Engineer: A phenylalanine on one of the target's helices marks the site, where the starting design nestles against its ring. The target is a TLDc domain-containing protein from Entamoeba, possibly just one domain of it, and the design is a 74-residue minibinder.

Target: MGKVHSFPLRKDPFSQLLQWSELTTSQLVFDSDTDGEDQDRFLQCILKKENLYVIVIDEFDTIFGIYLHYPLMSPFKYPRDPQHFIFSMKKKNKQEFIRFLPKQTSLNKSLKGVNNNKNCLFICGDDSVCIWNSRYKKSYIWEPMRVYEMKENKEINGTEYPNLHNLFSIQRIIVIQMK

Starting design: MRRYSEETKNRLNIVIYAASLADMSLEEAEELYEYVAEKYGGSKAPLVREAYRRFQRRFAENFPEAEEFLRRYR

In silico complex, binder last:
């Protein structure tokens, strides 16, 4: 009888991204560790590219993000994206792979930059997710069920009620393009 | 192109493993460390090497009591 392998994660995390997008290869598009946290650079890297995973790691080691099927054609206007979704890969105390599809009324609320404040890298879901340059301000996730189908009152990053727990600094942002 | 896909995949897996260390017992974390070191410790890909170094730092941060274990991987 063979020994059961007991990795704590249970499965290849990258394979979940393949399954959700139904695409097989990937290419690095942006990494805040080398590209910085400026809105202009972030938007320059992602504009006009389809099939992007925007992955956020926060100071508490939570991992979440947004999948964009259609490209962002204008930096400050939401594209209509019926196939976008927000997702979690790791909450504060629990690895969990779950995605949340947009409500039918929110297909045009995926991701955009913020014209009047270059220190905010982007917002998702009608500002239910706001990601700020970590040198300037805390980011937040607030009431994403306004925009996304949430089967239960599950949190994207394990933060409970709207309070100080919803505030976090980003540790790293990684964007990959699937093909 | 294939190089980027494999490097990107390996890097993301290591990043996620590093974030998971905070939720593990020492025994579980040592098993994960050995797996990560065996699979990725010899990689010459820059993004994978960076992720591996960060994984090592996060392990040391979460498990300061494991200093002797870590000496095997210096």
């Amino acid at each position: 009888m063979g020994k059961v392998h007991s990795f704590p994660l249970r499965k290849d995390p990258f394979s979940q991204l393949l399954q959700w997008s139904e695409l097989t290869t990937s290419q690095l598009v942006f990494d805040s560790d080398t590209d910085g946290e400026d809105q202009d650079r972030f938007l320059q890297c992602i504009l006009k590219k389809e099939n992007l995973y925007v992955i956020v790691i926060d100071e508490f080691d939570t991992i979440f993000g947004i999948y964009l099927h259609y490209p962002l054609m204008s930096p400050f206007k939401y594209p209509r994206d019926p196939q976008h979704f927000i997702f979690s890969m790791k909450k504060k105390n629990k690895q969990e792979f779950i995605r949340f599809l947009p409500k039918q009324t929110s297909l045009n609320k995926s991701l955009k930059g913020v014209n009047n404040n270059k220190n905010c890298l982007f917002i998702c879901g009608d500002d239910s997710v706001c990601i700020w340059n970590s040198r300037y301000k805390k980011s937040y996730i607030w009431e994403p069920m306004r925009v996304y189908e949430m089967k239960e009152n599950k949190e994207i990053n394990g933060t409970e009620y709207p309070n100080l727990h919803n505030l976090f600094s980003i540790q790293r942002i990684i964007v990959i393009q699937m093909k | 192109m294939r190089r980027y896909s494999e490097e990107t995949k390996n890097r993301l897996n290591i990043v996620i493993y590093a974030a998971s260390l905070a939720d593990m017992s020492l025994e579980e974390a040592e098993e994960l460390y050995e797996y990560v070191a065996e699979k990725y410790g010899g990689s010459k890909a820059p993004l994978v090497r960076e992720a591996y170094r960060r994984f090592q730092r996060r392990f040391a941060e979460n498990f300061p009591e494991a200093e002797e274990f870590l000496r095997r991987y210096r």

Analyst: That phenylalanine is the target's F14. The binder's first helix runs past it and across neighbouring strands, while the third helix reaches charged residues nearby. Every structure and outcome here is computed, and none has been confirmed by experiment.

Engineer: Suppose E50V, in the binder's third helix, is present in the first trial. Does the design become a poorer binder?

Analyst: Yes, a far poorer one is predicted. The binder's E50 forms a salt bridge with the target's R172, although it also lies near the like-charged D33. With valine, the binder can no longer be placed reliably on the target. Losing the bridge may cost more than relieving the repulsion gains, and valine is also less suited to a helix.

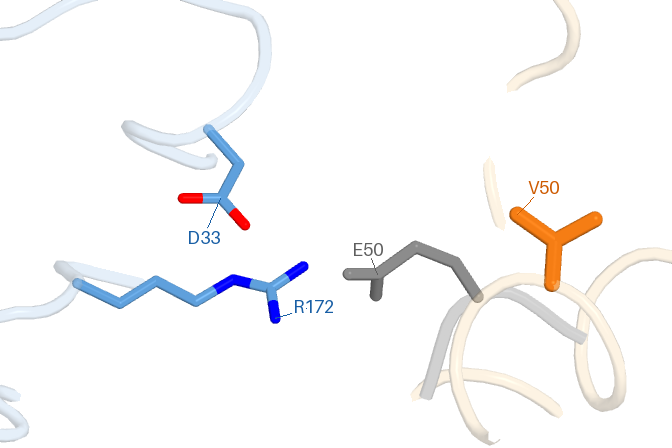
E50V laid onto the earlier design's pose near the target's D33 and R172, with the old side chain gray, the new one orange and target residues blue. In every panel, a dashed line is a polar contact in that particular model; the text follows the consensus of the predictions, so the two can differ.

Engineer: I need a binder at least as good as the best design so far. Does E50Y clear that bar?

Analyst: No, it is predicted to fall far short, again without a trustworthy pose. Tyrosine offers reach and a hydroxyl, but cannot replace the salt bridge to the target's R172. With both a small and a large neutral residue faring badly, the negative charge is the likely missing ingredient.

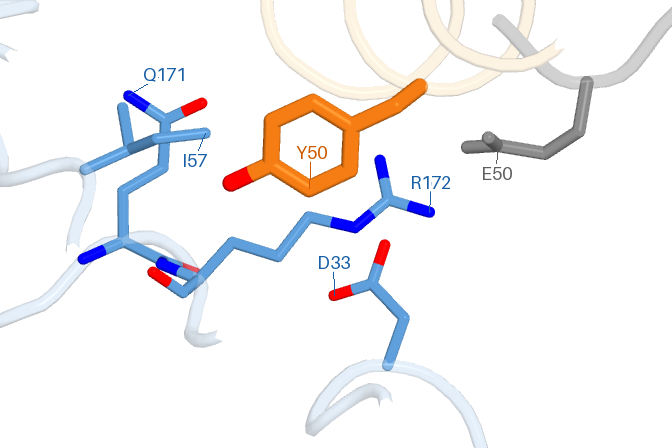
E50Y laid onto the earlier design's pose, with the target's D33, I57, Q171 and R172.

Engineer: Does V15M, in the binder's first helix, help or hurt?

Analyst: It hurts predicted binding. The binder's V15 only grazes the target's I57 and R172, whereas methionine rests against R172 and I174. The binder's Y17 and M24 also pick up the target's F7. These added contacts don't explain the decline, and the starting design stays ahead.

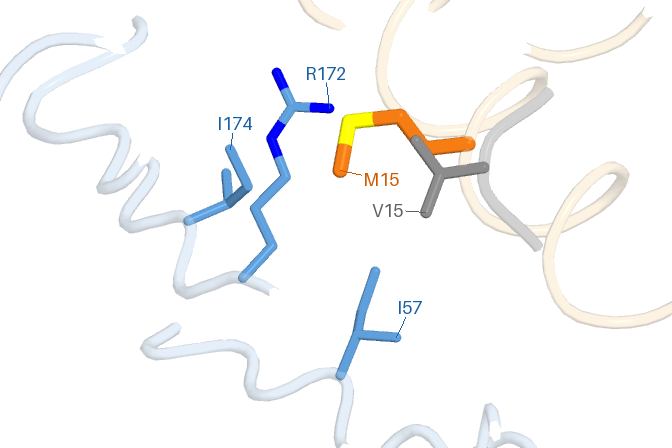
V15M beside the target's I57, R172 and I174.

Engineer: Would K9R, also in the first helix, bind less well than the best design so far?

Analyst: No, it is expected to bind better. The binder's K9 lies against the target's F14. Arginine keeps that contact and adds a salt bridge to the target's D12, probably because its longer reach and broad charged tip let it serve both residues. K9R is carried forward.

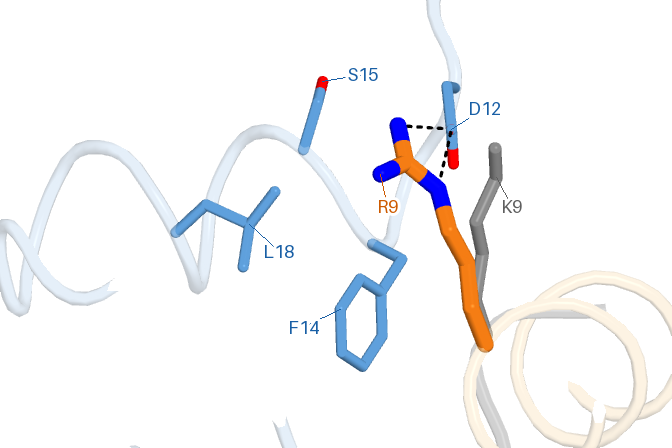
K9R with the target's D12, F14, S15 and L18.

Engineer: Suppose the next trial adds Y35V in the binder's second helix. Is the result a poorer binder?

Analyst: Yes, poorer by prediction. The binder's Y35 touches the target's F7 in the starting design, but has no consistent target contact in the best design so far, and neither does valine. Elsewhere, the binder's V15 loses a contact it now has with the target's I174. The ring may help hold the binder's helices in position, though that is only an inference. Tyrosine stays.

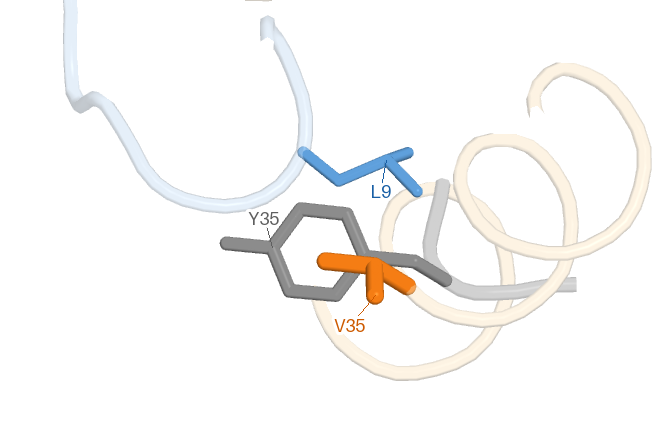
Y35V near the target's L9.

Engineer: Does L32Y, in that same helix, at least match the best design so far?

Analyst: No, its predicted binding falls short. The binder's L32 leans on the target's F7, and tyrosine does too. Pairing two aromatic rings brings no new partner here, and the contacts leave the drop unexplained. Leucine is kept.

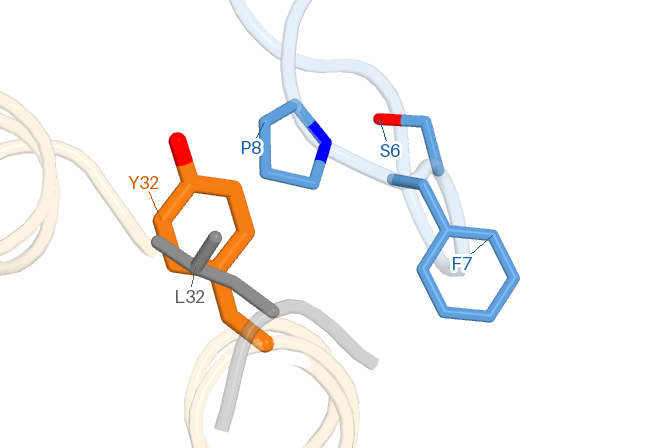
L32Y beside the target's S6, F7 and P8.

Engineer: Back in the first helix, does V15L help or hurt?

Analyst: In the prediction, it hurts. The binder's V15 sits against the target's I174, and leucine trades that hydrophobic partner for R172. Methionine also fares worse while touching I174, so the trade cannot be the whole story. Both longer side chains press on R172, which suggests that compact valine fits the space better.

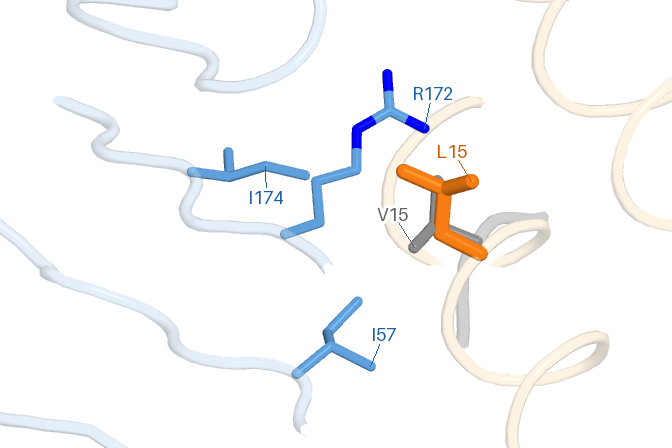
V15L with the target's I57, R172 and I174.

Engineer: Would the A18E variant, with another first-helix mutation, bind less well than the best design so far?

Analyst: No, it is modelled as binding better. Neither alanine nor glutamate at binder position 18 keeps a lasting contact with the target. Farther along, the binder's A22 now meets the target's D61, and the binder's D23 hydrogen-bonds to the backbone of the target's N93. The benefit appears indirect, perhaps a small adjustment in how the helix sits. A18E joins K9R.

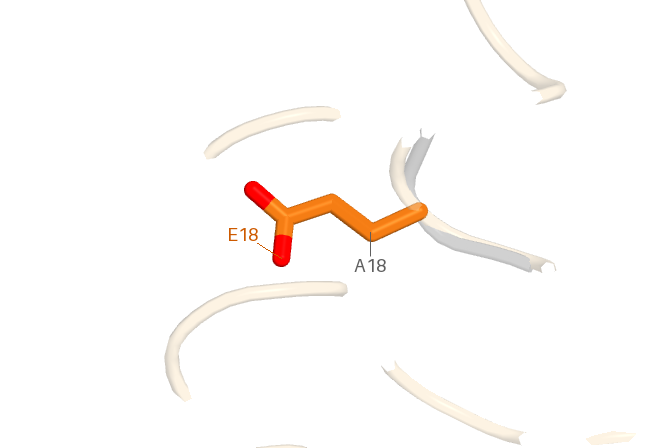
A18E, with no target residue close enough to be drawn.

Engineer: Suppose S20N is added, toward the end of that helix. Does the design become a poorer binder?

Analyst: No, a better one is predicted. The binder's S20 touches the target's L9. Asparagine retains that contact and also reaches the target's K90. A somewhat longer polar side chain plausibly fills the space while remaining comfortable next to a charged lysine. S20N is carried forward.

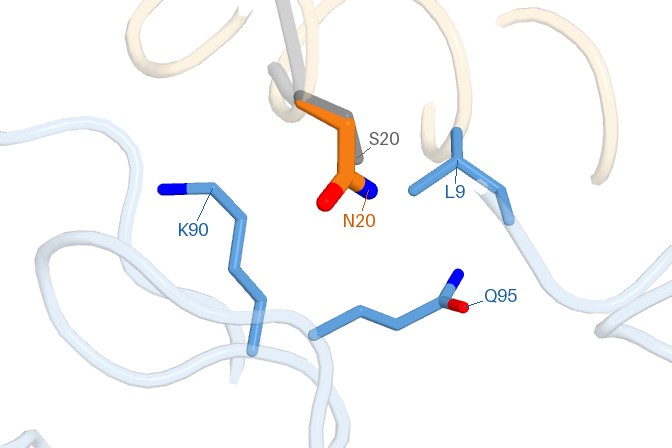
S20N among the target's L9, K90 and Q95.

Engineer: I still need something at least as good as the best design so far. Does N20L qualify?

Analyst: No, it is predicted to miss by a wide margin. The binder's N20 spans the target's L9 and K90, but leucine yields no dependable pose in which to trace contacts. Since serine is workable and asparagine is better, the position seems to need polarity, even with a target leucine next door. Asparagine stays.

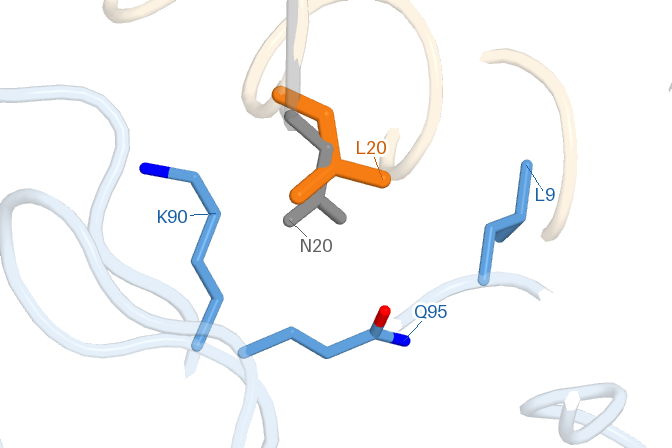
N20L with the target's L9, K90 and Q95.

Engineer: Does R11F, earlier in the first helix, help or hurt?

Analyst: It helps predicted binding. The binder's R11 has a salt bridge to the target's D31, but sits close to the target's positively charged R172. Phenylalanine gives up the bridge and settles against the target's L28, R172 and I174, while the binder's L47 gains a contact with L28. Hydrophobic packing and relief from repulsion probably outweigh the lost charge pair, and an aromatic ring is a good neighbour for arginine. R11F is carried forward.

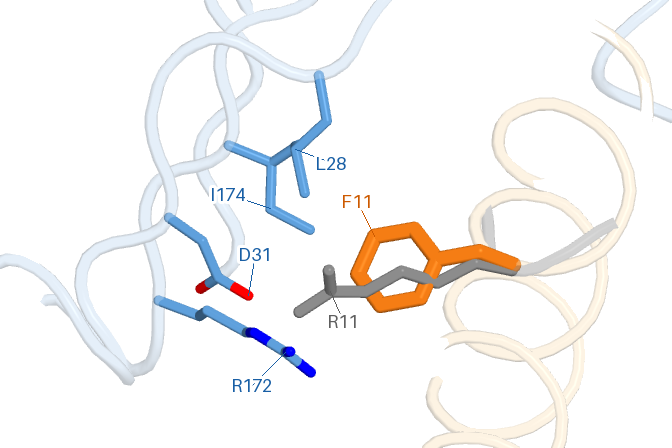
R11F with the target's L28, D31, R172 and I174.

Engineer: Would A19S, in the same helix, bind less well than the best design so far?

Analyst: Yes, far less well according to the prediction. The binder's A19 rests on the target's I63, and with serine the complex has no reliable arrangement. Serine adds only a hydroxyl, but a polar group may be costly against that hydrophobic side chain, and serine favors a helix less than alanine does.

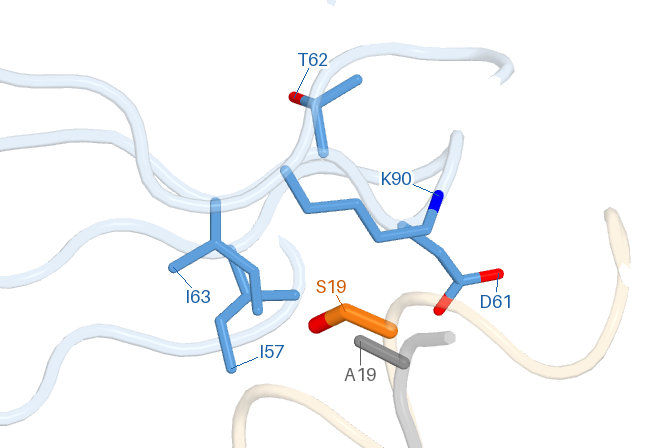
A19S laid onto the earlier design's pose, with the target's I57, D61, T62, I63 and K90.

Engineer: Suppose that position carries A19K instead. Is that a poorer binder?

Analyst: Yes, it is computed to be much poorer. The binder moves on the target, and lysine ends up against the target's F14, in place of alanine's contact with I63. The binder's T8 loses the target's S26, and the binder's N13 no longer lies against the target's D12 and P13. Together with the serine result, this suggests a tight spot suited to a small nonpolar residue. Alanine stays.

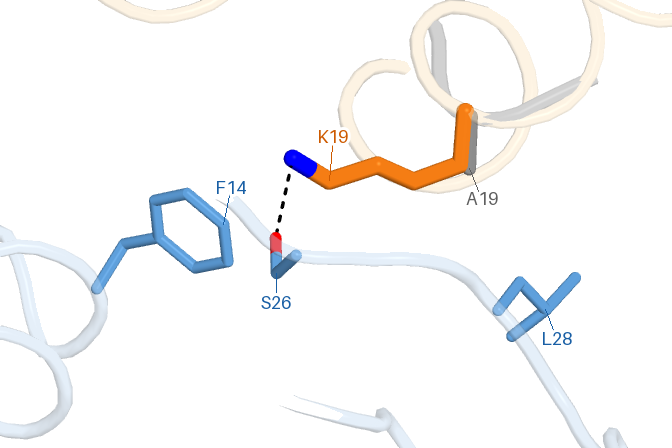
A19K with the old binder laid onto the new pose, near the target's F14, S26 and L28.

Engineer: Does R9M, in the binder's first helix, meet the bar set by the best design so far?

Analyst: No, it is expected to fall short. Methionine preserves the contact with the target's F14 but loses the salt bridge to D12. The binder's Y17 switches its hydrogen bond from the target's D12 backbone to that of K11. The binder's Y35 also loses its contact with the target's K11, and the binder's R54 its hydrogen bond to the target's Q171. Lysine and methionine both touch F14 without bridging to D12, so that bridge is the likely source of arginine's advantage. Arginine stays.

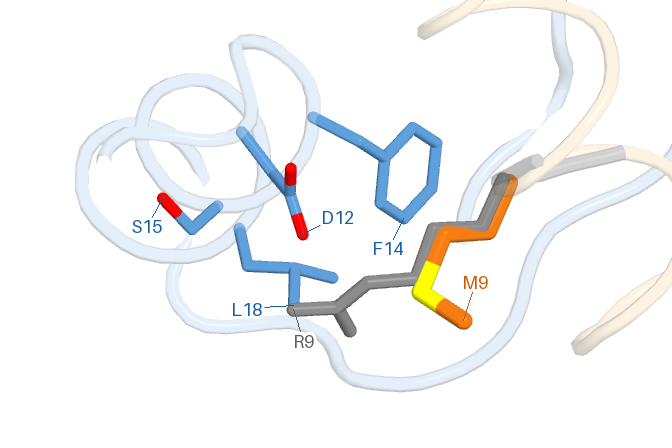
R9M with the target's D12, F14, S15 and L18.

Engineer: Does N13K, one helical turn along, help or hurt?

Analyst: It hurts predicted binding severely. The binder's N13 fits against the target's D12, P13 and F14, hydrogen-bonding to D12 and to the F14 backbone. Lysine makes a salt bridge with D12 but gives up the rest, and the binder shifts. The binder's I16 loses the target's M89, and the binder's Y17 loses both P13 and the hydrogen bond to the D12 backbone. The short amide seems to fix the helix in position in a way that a long, flexible lysine cannot.

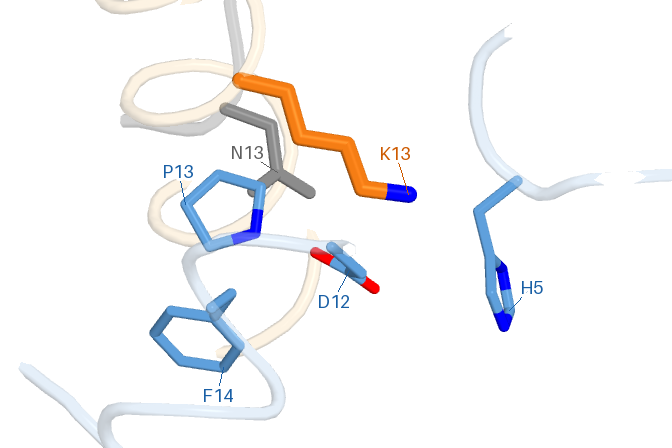
N13K with the target's H5, D12, P13 and F14.

Engineer: Which design comes out best overall?

Analyst: The one carrying K9R, R11F, A18E and S20N. Its predicted binding is far better than that of the starting design, and its interface is modelled with confidence.

Final design: MRRYSEETRNFLNIVIYEANLADMSLEEAEELYEYVAEKYGGSKAPLVREAYRRFQRRFAENFPEAEEFLRRYR

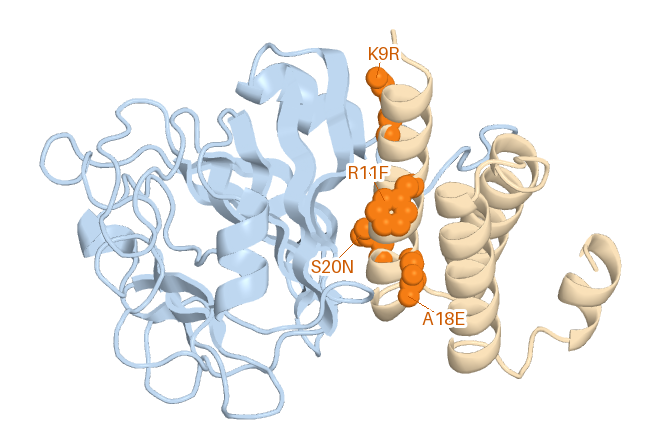
The whole final complex, with the target pale blue, the binder pale orange and the side chains that differ from the start as orange spheres.

Engineer: What does this target want from a binder?

Analyst: The predictions favor an interface carried mainly by the first helix. Around the target's D12 and F14, they favor arginine at binder position 9 and asparagine at 13. On the hydrophobic strands, they favor phenylalanine at binder position 11 against the target's L28 and I174, compact valine at 15, and alanine at 19 against the target's I63. The binder's L12 and I16 add hydrophobic packing, though neither is varied here.

Around that core, they favor asparagine at binder position 20 beside the target's L9 and K90, and glutamate at 18, apparently for an indirect effect. The binder's L32 and Y35 are best kept near the target's F7, as is the negative charge at binder position 50, which pairs with the target's R172 in the starting design.

They argue against longer side chains at binder position 15, polar or bulky ones at 19, leucine at 20 and neutral replacements at 50. They also argue against chasing a salt bridge at the expense of fit: lysine at 13 gains one and does far worse, while phenylalanine at 11 surrenders one and does better.